# Designing a helical minibinder for a bacterial TIR domain

How does a small protein grip a surface where hydrophobic side chains lie among acidic ones? Covering the hydrophobic groups is favorable, but burying a carboxylate without a partner is costly. This is the problem posed by our target, a bacterial Toll/interleukin-1 receptor (TIR) domain-containing protein.

Target: MRHVDWDEIRKECGFREDSENREFEVAISFAGENRKLAKYIASQLELIDVPVFFDEYYESNYLGKAWSKEFERIFVRDSRLVVCILDSNHKDKIWPTFERDCFKKRVPAEDVIPIYLDDTVFVGIPDDIVGIKYKWDDSNPDWQKEVEDKIVFKIWERLE

The starting binder has 64 residues and two helices: QSHEETRRENIREAREELVELRRKLRELRRSPSSSAAEAARQEEEMQSLFRQLLQALRAIVAMQ

A model of the two together, with the target as the first chain:
């Protein structure tokens, strides 16, 4: 028995239906320091039957060029939404490449959800892209509930 | 055996709850709001229902 029969649920309630031939609904871009957060977001999206691109070793695989064309395809064309977990680590290590090769090529840019973990400034993101401000602290025993309420719910809303 | 029958029965009941939660969420999303205050209350209600949806899904996974 499947964990949840999403095919039947989708037909009855129209909870979510993807009529396009995209491989993913969500792709997640993150620096390695935030792997735990990205993994949890991906797991909750999988729980609610959202096809998600999450590569646990994203930082090294993306920047190592072995996967650069495939990651560009996924982040530019084959994901409905792109979630960017943004902080000083992302700006220092990932954003320069990601902005040039993925973000600036993506149309429409409004299908990007920036998650700002700190006050790091990202000048190239248009003011009309609505982001999420969330100061993640995994020493807080309730951090997973906060992520569900503040991030996973908002992603779900954007997909609906 | 009765333990497996009880587990299957509990899964069926949880699935019925899941369907009802999805129905409520769909109805709420389609409801027009006439003010910023009403929209904020509607958002809070959707968030509460979404949390219940996650809890129901986790219960189903745990029983399987």

All structures here are computed, and changes in binding reflect how a structure prediction model rates each interface, not any measurement. Each mutant is compared with the parent, the best design so far. Mutated residues always belong to the binder, and the partners they touch belong to the target.

## The contact face of helix 2

The first mutant combines Q47N and L53M. Gln47 hydrogen-bonds to the backbone of target Asp149 and rests on Asp149 and Phe153, while Leu53 touches Phe15. The result is a predicted loss. The shorter Asn47 keeps the hydrogen bond but packs only on Phe153, and Met53 still reaches Phe15. Thinner packing may be responsible, though either mutation could contribute.

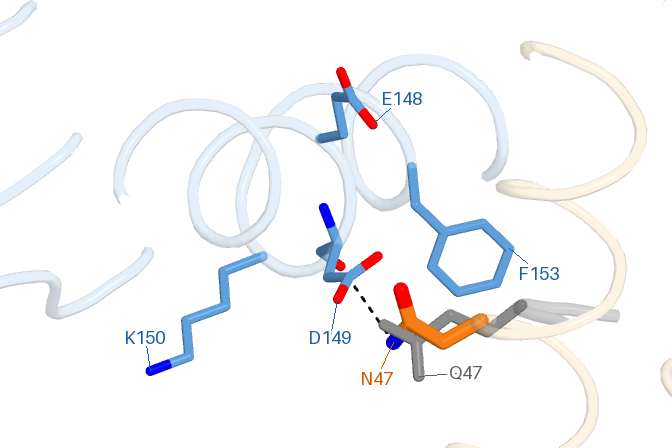
Q47N near target Asp149 and Phe153, with the old side chain gray, the new one orange and target residues blue. Dashes in these pictures mark polar contacts in a single prediction; the discussion ignores those that don't recur across predictions.

L53V alone shortens the side chain that meets Phe15. The modelled interaction gets weaker. Val53 finds no steady partner, the pose shifts, and binder Arg22 also leaves Phe15. Valine probably lacks the reach this position needs.

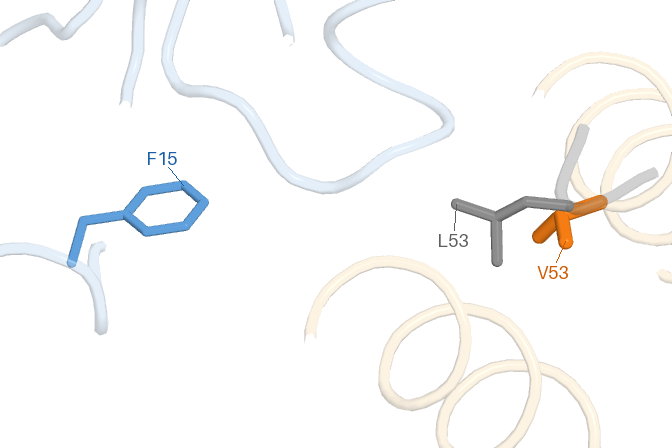
L53V beside target Phe15.

L54I replaces a leucine lying against Glu148 with its isomer. This mutant is a poorer predicted binder. Ile54 touches target Leu47 instead, and binder Leu53 loses Phe15. Branching nearer the backbone seems to alter how the helix sits.

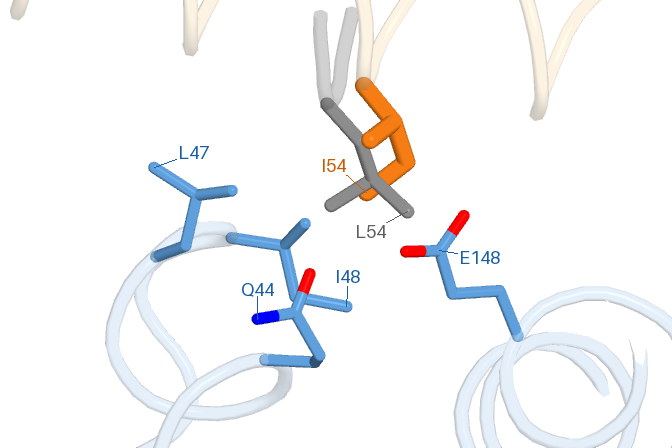
L54I among target Gln44, Leu47, Ile48 and Glu148.

## The aromatic pocket and helix 1

Next come R29M and F50Y. Arg29 touches Glu160, and Phe50 sits in a pocket of Ile48, Val152, Phe153 and Trp156. The predicted loss is large, and the model can no longer place the binder confidently. Burying tyrosine's hydroxyl among nonpolar groups may be costly, but R29M could share the blame.

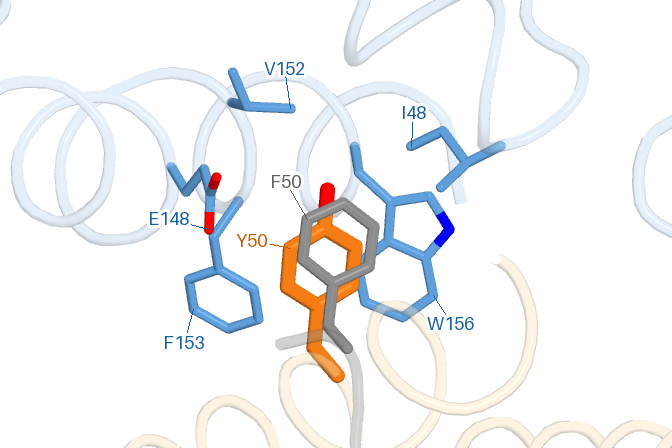
F50Y with target Ile48, Val152, Phe153 and Trp156.

R22Y and V61Q change an arginine resting on Phe15 and a valine grazing target Leu47. Together they give a predicted gain. Tyr22 spreads across Trp6, Ile9, Arg10 and Cys13 and hydrogen-bonds to Arg10, while Gln61 remains peripheral. Binder Leu18, Val19 and Arg26 also gain contacts, suggesting that helix 1 is better seated. Both mutations enter the parent.

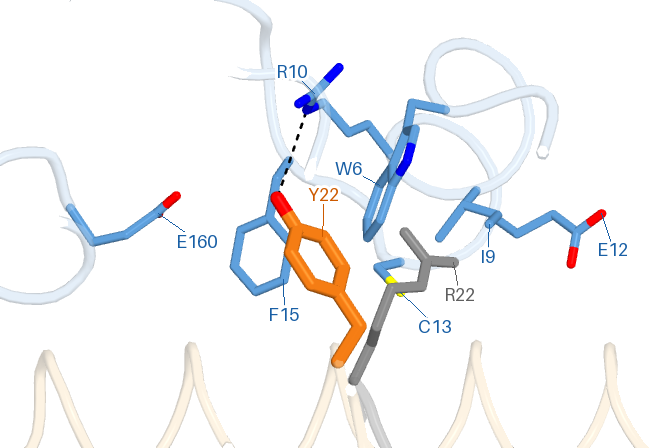
R22Y near target Trp6, Ile9, Arg10, Cys13 and Phe15.

In this parent, Arg29 hydrogen-bonds to the backbone of Glu157 and Phe50 still fills its pocket. R29H with F50E makes the modelled interaction much weaker. No reliable pose emerges. A carboxylate would suit the hydrophobic pocket badly, although the effect of His29 cannot be separated.

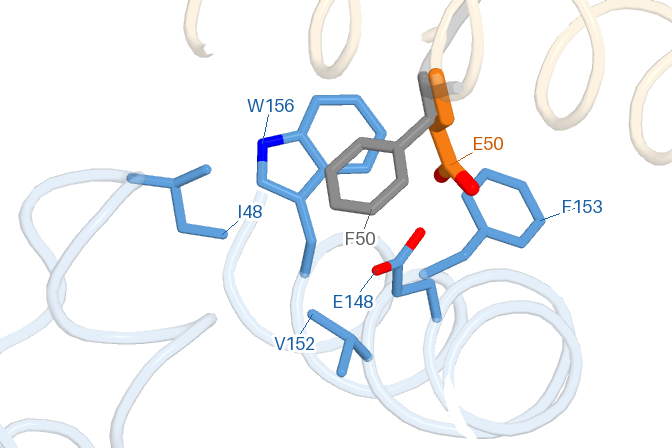
F50E laid onto the parent's pose, with target Ile48, Val152, Phe153 and Trp156.

L18Q and F50Q put amides in place of Leu18, which touches Val4 and Ile9, and the pocket phenylalanine. This is a far poorer predicted binder, again without a settled pose. All three Phe50 mutants carry a second mutation, but their shared behavior suggests that the pocket resists polar groups.

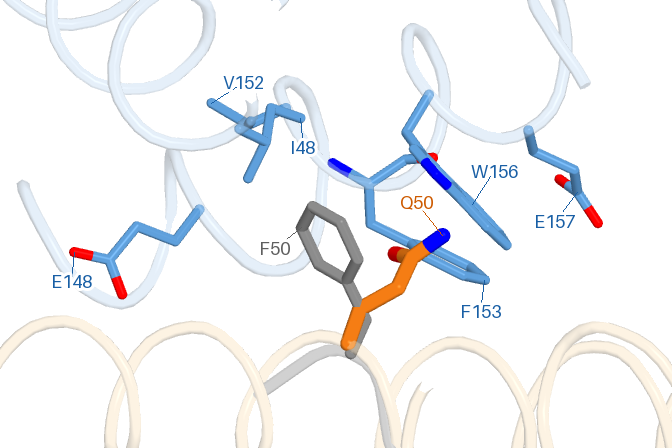
F50Q laid onto the parent's pose, with target Ile48, Val152, Phe153 and Trp156.

## The charged rim and neighboring hydrophobic patches

R26Q and R58Q neutralize two arginines. Arg26 touches Phe15 and forms a salt bridge with Glu160; Arg58 pairs with Glu148 and hydrogen-bonds to Gln44. A large predicted loss follows. Gln26 keeps Phe15 and hydrogen-bonds to Glu160, whereas Gln58 merely leans on target Leu47. Neutral amides apparently cannot replace the salt bridges, though which matters more is unresolved here.

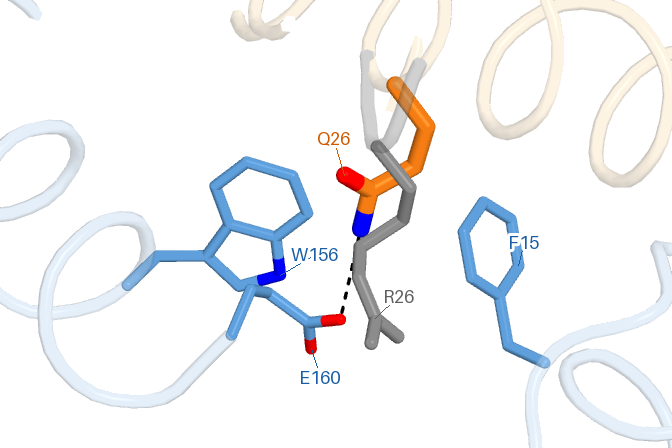
R26Q beside target Phe15, Trp156 and Glu160.

M46L and L57W alter Met46, which lies on Phe153, and Leu57, which nestles among target Val4, Trp6, Leu47 and Ile48. The modelled interaction weakens sharply. Leu46 keeps Phe153, but Trp57 retains only Val4 and Ile48. The indole may be too bulky to settle where leucine does.

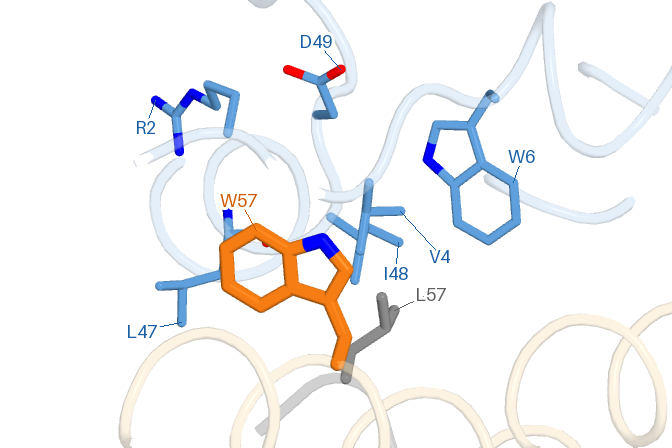
L57W among target Val4, Trp6, Leu47 and Ile48.

R30A trims an arginine that touches Phe15, for a predicted loss. Ala30 has no lasting target contact. Arginine's long aliphatic stem probably helps cover the aromatic ring.

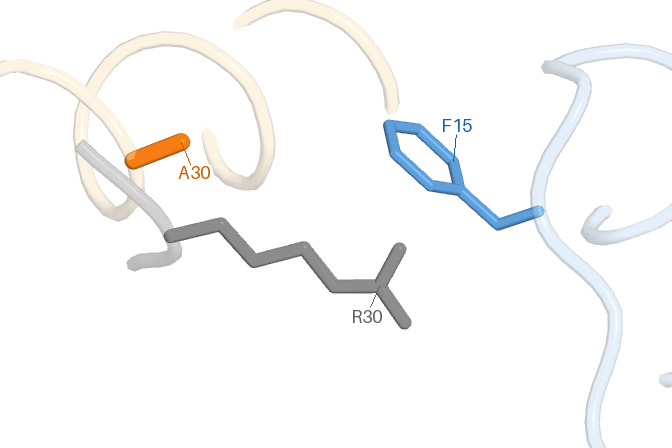
R30A beside target Phe15.

Q47Y and R58L replace the glutamine on Asp149 and Phe153 and the arginine that holds Gln44 and Glu148. The mutant is a much poorer predicted binder. Tyr47 keeps both neighbors and hydrogen-bonds to Asp149, but Leu58 touches only target Leu47. As with R58Q, the missing salt bridge is a likely cause.

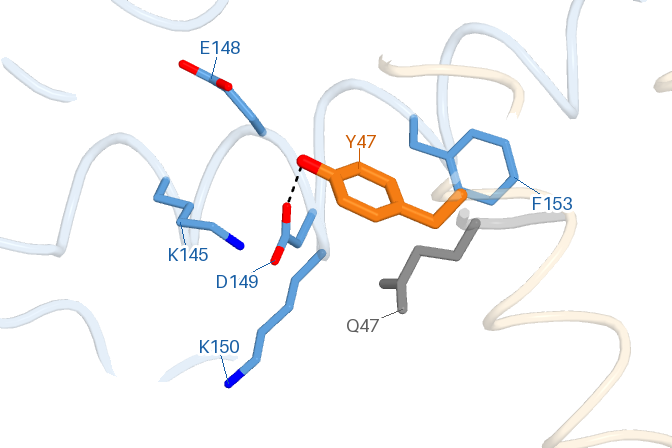
Q47Y near target Asp149 and Phe153.

L28A shortens a leucine with no steady target contact. The modelled interaction gets weaker. Ala28 has no partner either, so contacts do not explain the result; the leucine might support the binder's own fold.

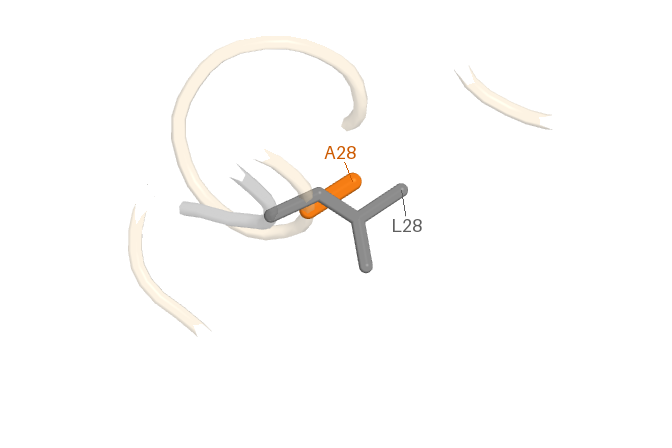
L28A, with no target residue close enough to be drawn.

E17I and Q47I introduce isoleucines at Glu17, which has no regular partner, and Gln47, on Asp149 and Phe153. Here we see a predicted gain. Ile47 packs on both residues without the backbone hydrogen bond, so that bond appears dispensable. Ile17 stays off the target, while binder Leu21 gains Trp156. Hydrophobic packing at 47 or one less negative charge near an acidic target could explain the result. Both mutations carry forward.

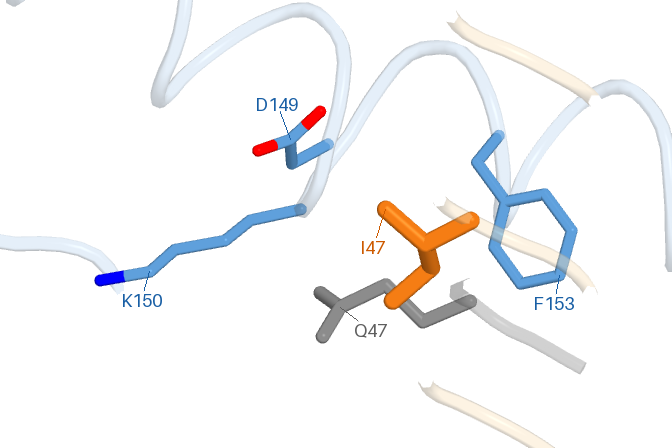
Q47I near target Asp149 and Phe153.

R8A and R58K change Arg8, which makes no steady contact, and Arg58, now hydrogen-bonded to Tyr40 and Gln44 and paired with Glu148. Predicted binding is essentially unchanged, and the parent stays. Ala8 remains out of contact, while Lys58 preserves the hydrogen bonds and salt bridge. Position 58 seems to need a long cationic side chain, not specifically arginine.

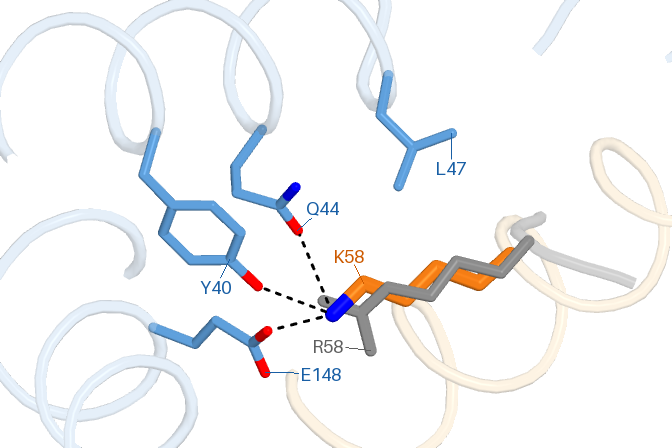
R58K with target Tyr40, Gln44, Leu47 and Glu148.

## The target's two ends and the surface between them

Y22K replaces a ring that now touches Ile9, Arg10, Cys13, Phe15, Trp156 and Glu160, with hydrogen bonds to Arg10 and Glu160. The mutant is a better predicted binder and becomes the parent. Lys22 touches just Cys13 and Glu160, forming a salt bridge with the latter. A well-placed charge can apparently outweigh broad contact. Charge alone is not the explanation, since the original Arg22 did not make this pair.

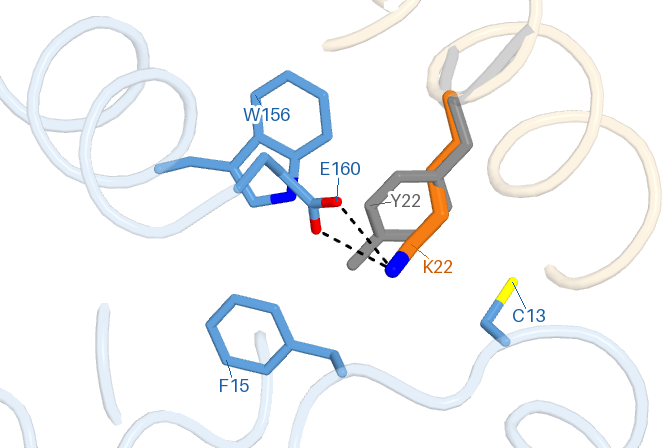
Y22K near target Cys13, Phe15, Trp156 and Glu160, with the old binder laid onto the new pose.

L25N and Q61Y change Leu25, which covers Trp156, Glu157 and Glu160, and Gln61, which skims the target's N-terminus and Leu47. The outcome is a predicted loss. Asn25 only brushes leucine's partners, while Tyr61 gains packing on Val4 and Trp6. Those additions may fail to compensate for uncovering Trp156.

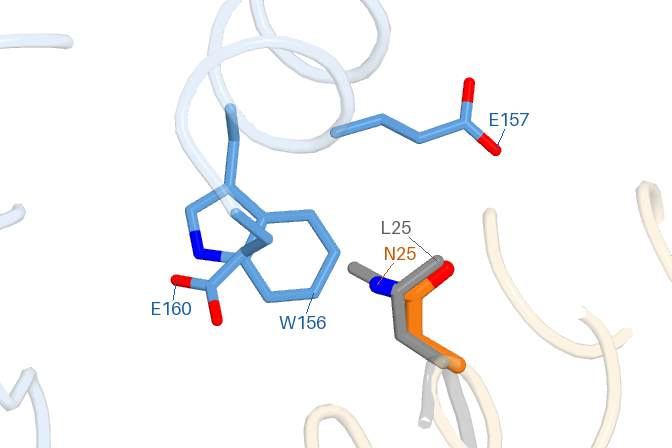
L25N beside target Trp156, Glu157 and Glu160.

I47L and R58E swap the isoleucine on Asp149 and Phe153 and reverse the charge facing Tyr40, Gln44 and Glu148. The modelled interaction becomes far weaker. Binder Leu47 keeps the same partners, but Glu58 loses the hydrogen bonds and puts a negative charge beside Glu148. Repulsion is the likelier cause, consistent with the other mutations at 58.

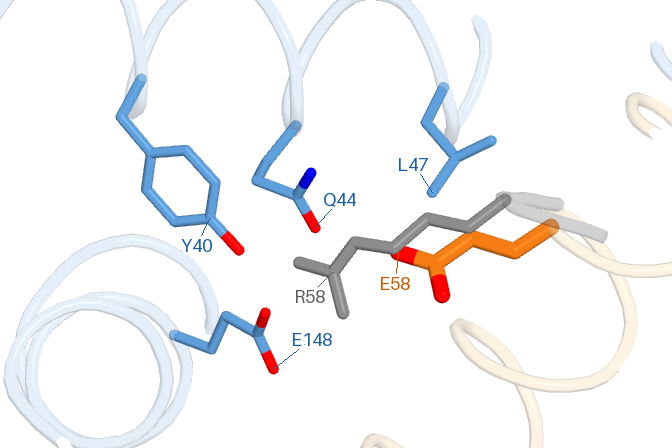
R58E with target Tyr40, Gln44, Leu47 and Glu148.

L57R and Q64M replace the leucine among target Val4, Trp6, Leu47 and Ile48 and the terminal glutamine, which touches Arg2 and hydrogen-bonds to the His3 backbone. They bring a large predicted loss. Arg57 pairs with Asp49 and hydrogen-bonds to the backbone of target Leu47, but abandons Val4, Trp6 and Ile48. Met64 finds no stable partner. The new salt bridge apparently cannot repay what the two positions give up.

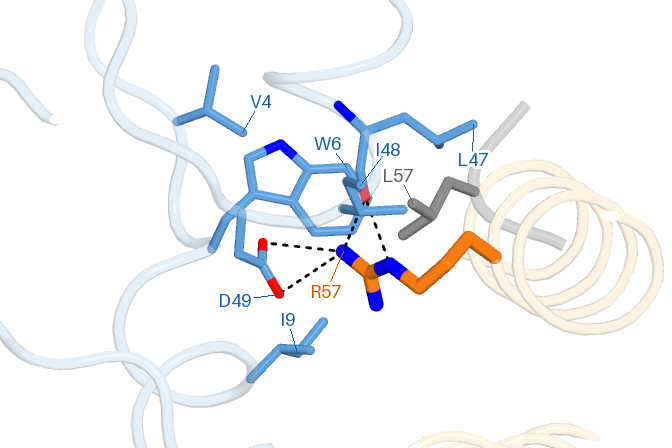
L57R near target Val4, Trp6, Leu47, Ile48 and Asp49.

M46F and Q64H place rings at Met46, on Phe153, and Gln64, on Arg2 and His3. This mutant is a far poorer predicted binder. Phe46 still meets Phe153, while His64 scarcely reaches His3, and binder Leu18 loses Trp6 and Cys13. The lost terminal hydrogen bond may matter, as may the added bulk at 46.

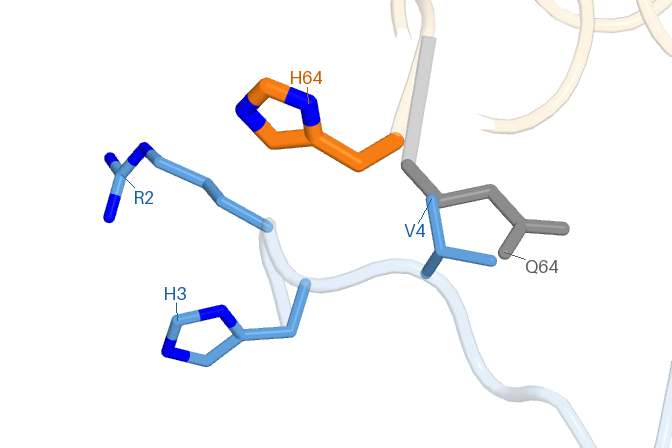
Q64H near target Arg2, His3 and Val4, with the old binder laid onto the new pose.

## The whole interface

The best design carries E17I, R22K, Q47I and V61Q relative to the start. It is a far better predicted binder, with a confidently modelled interface.

Final design: QSHEETRRENIREAREILVELKRKLRELRRSPSSSAAEAARQEEEMISLFRQLLQALRAIQAMQ

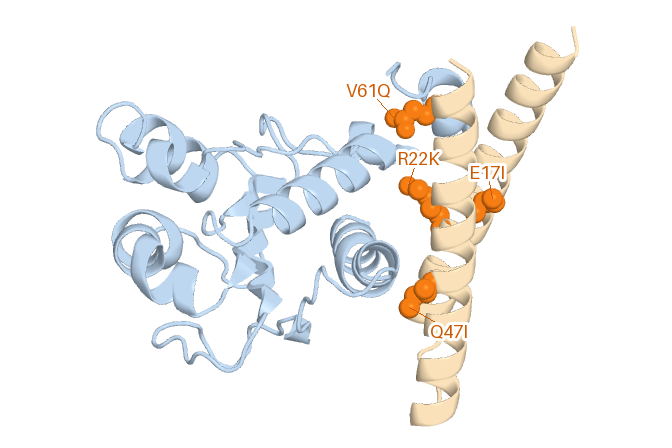
The final complex, with the target pale blue, the binder pale orange and side chains that differ from the start as orange spheres.

The predictions favor a hydrophobic center on helix 2: phenylalanine at 50 in the pocket of target Ile48, Val152, Phe153 and Trp156, and leucine at 57 among target Val4, Trp6, Leu47 and Ile48. Binder Met46 and Ile47 cover Phe153, and Leu25 covers Trp156. Around this center, they favor cations facing the target's acids, especially lysine at 22 for Glu160 and arginine or lysine at 58 for Glu148. Binder Gln64 holds the His3 backbone at the edge.

The predictions argue against polar groups at 25 and 50, bulk or charge at 57, and neutral or acidic residues at 58, although that evidence comes from paired mutations. Single mutations also warn against valine at 53, isoleucine at 54 and alanine at 28 or 30.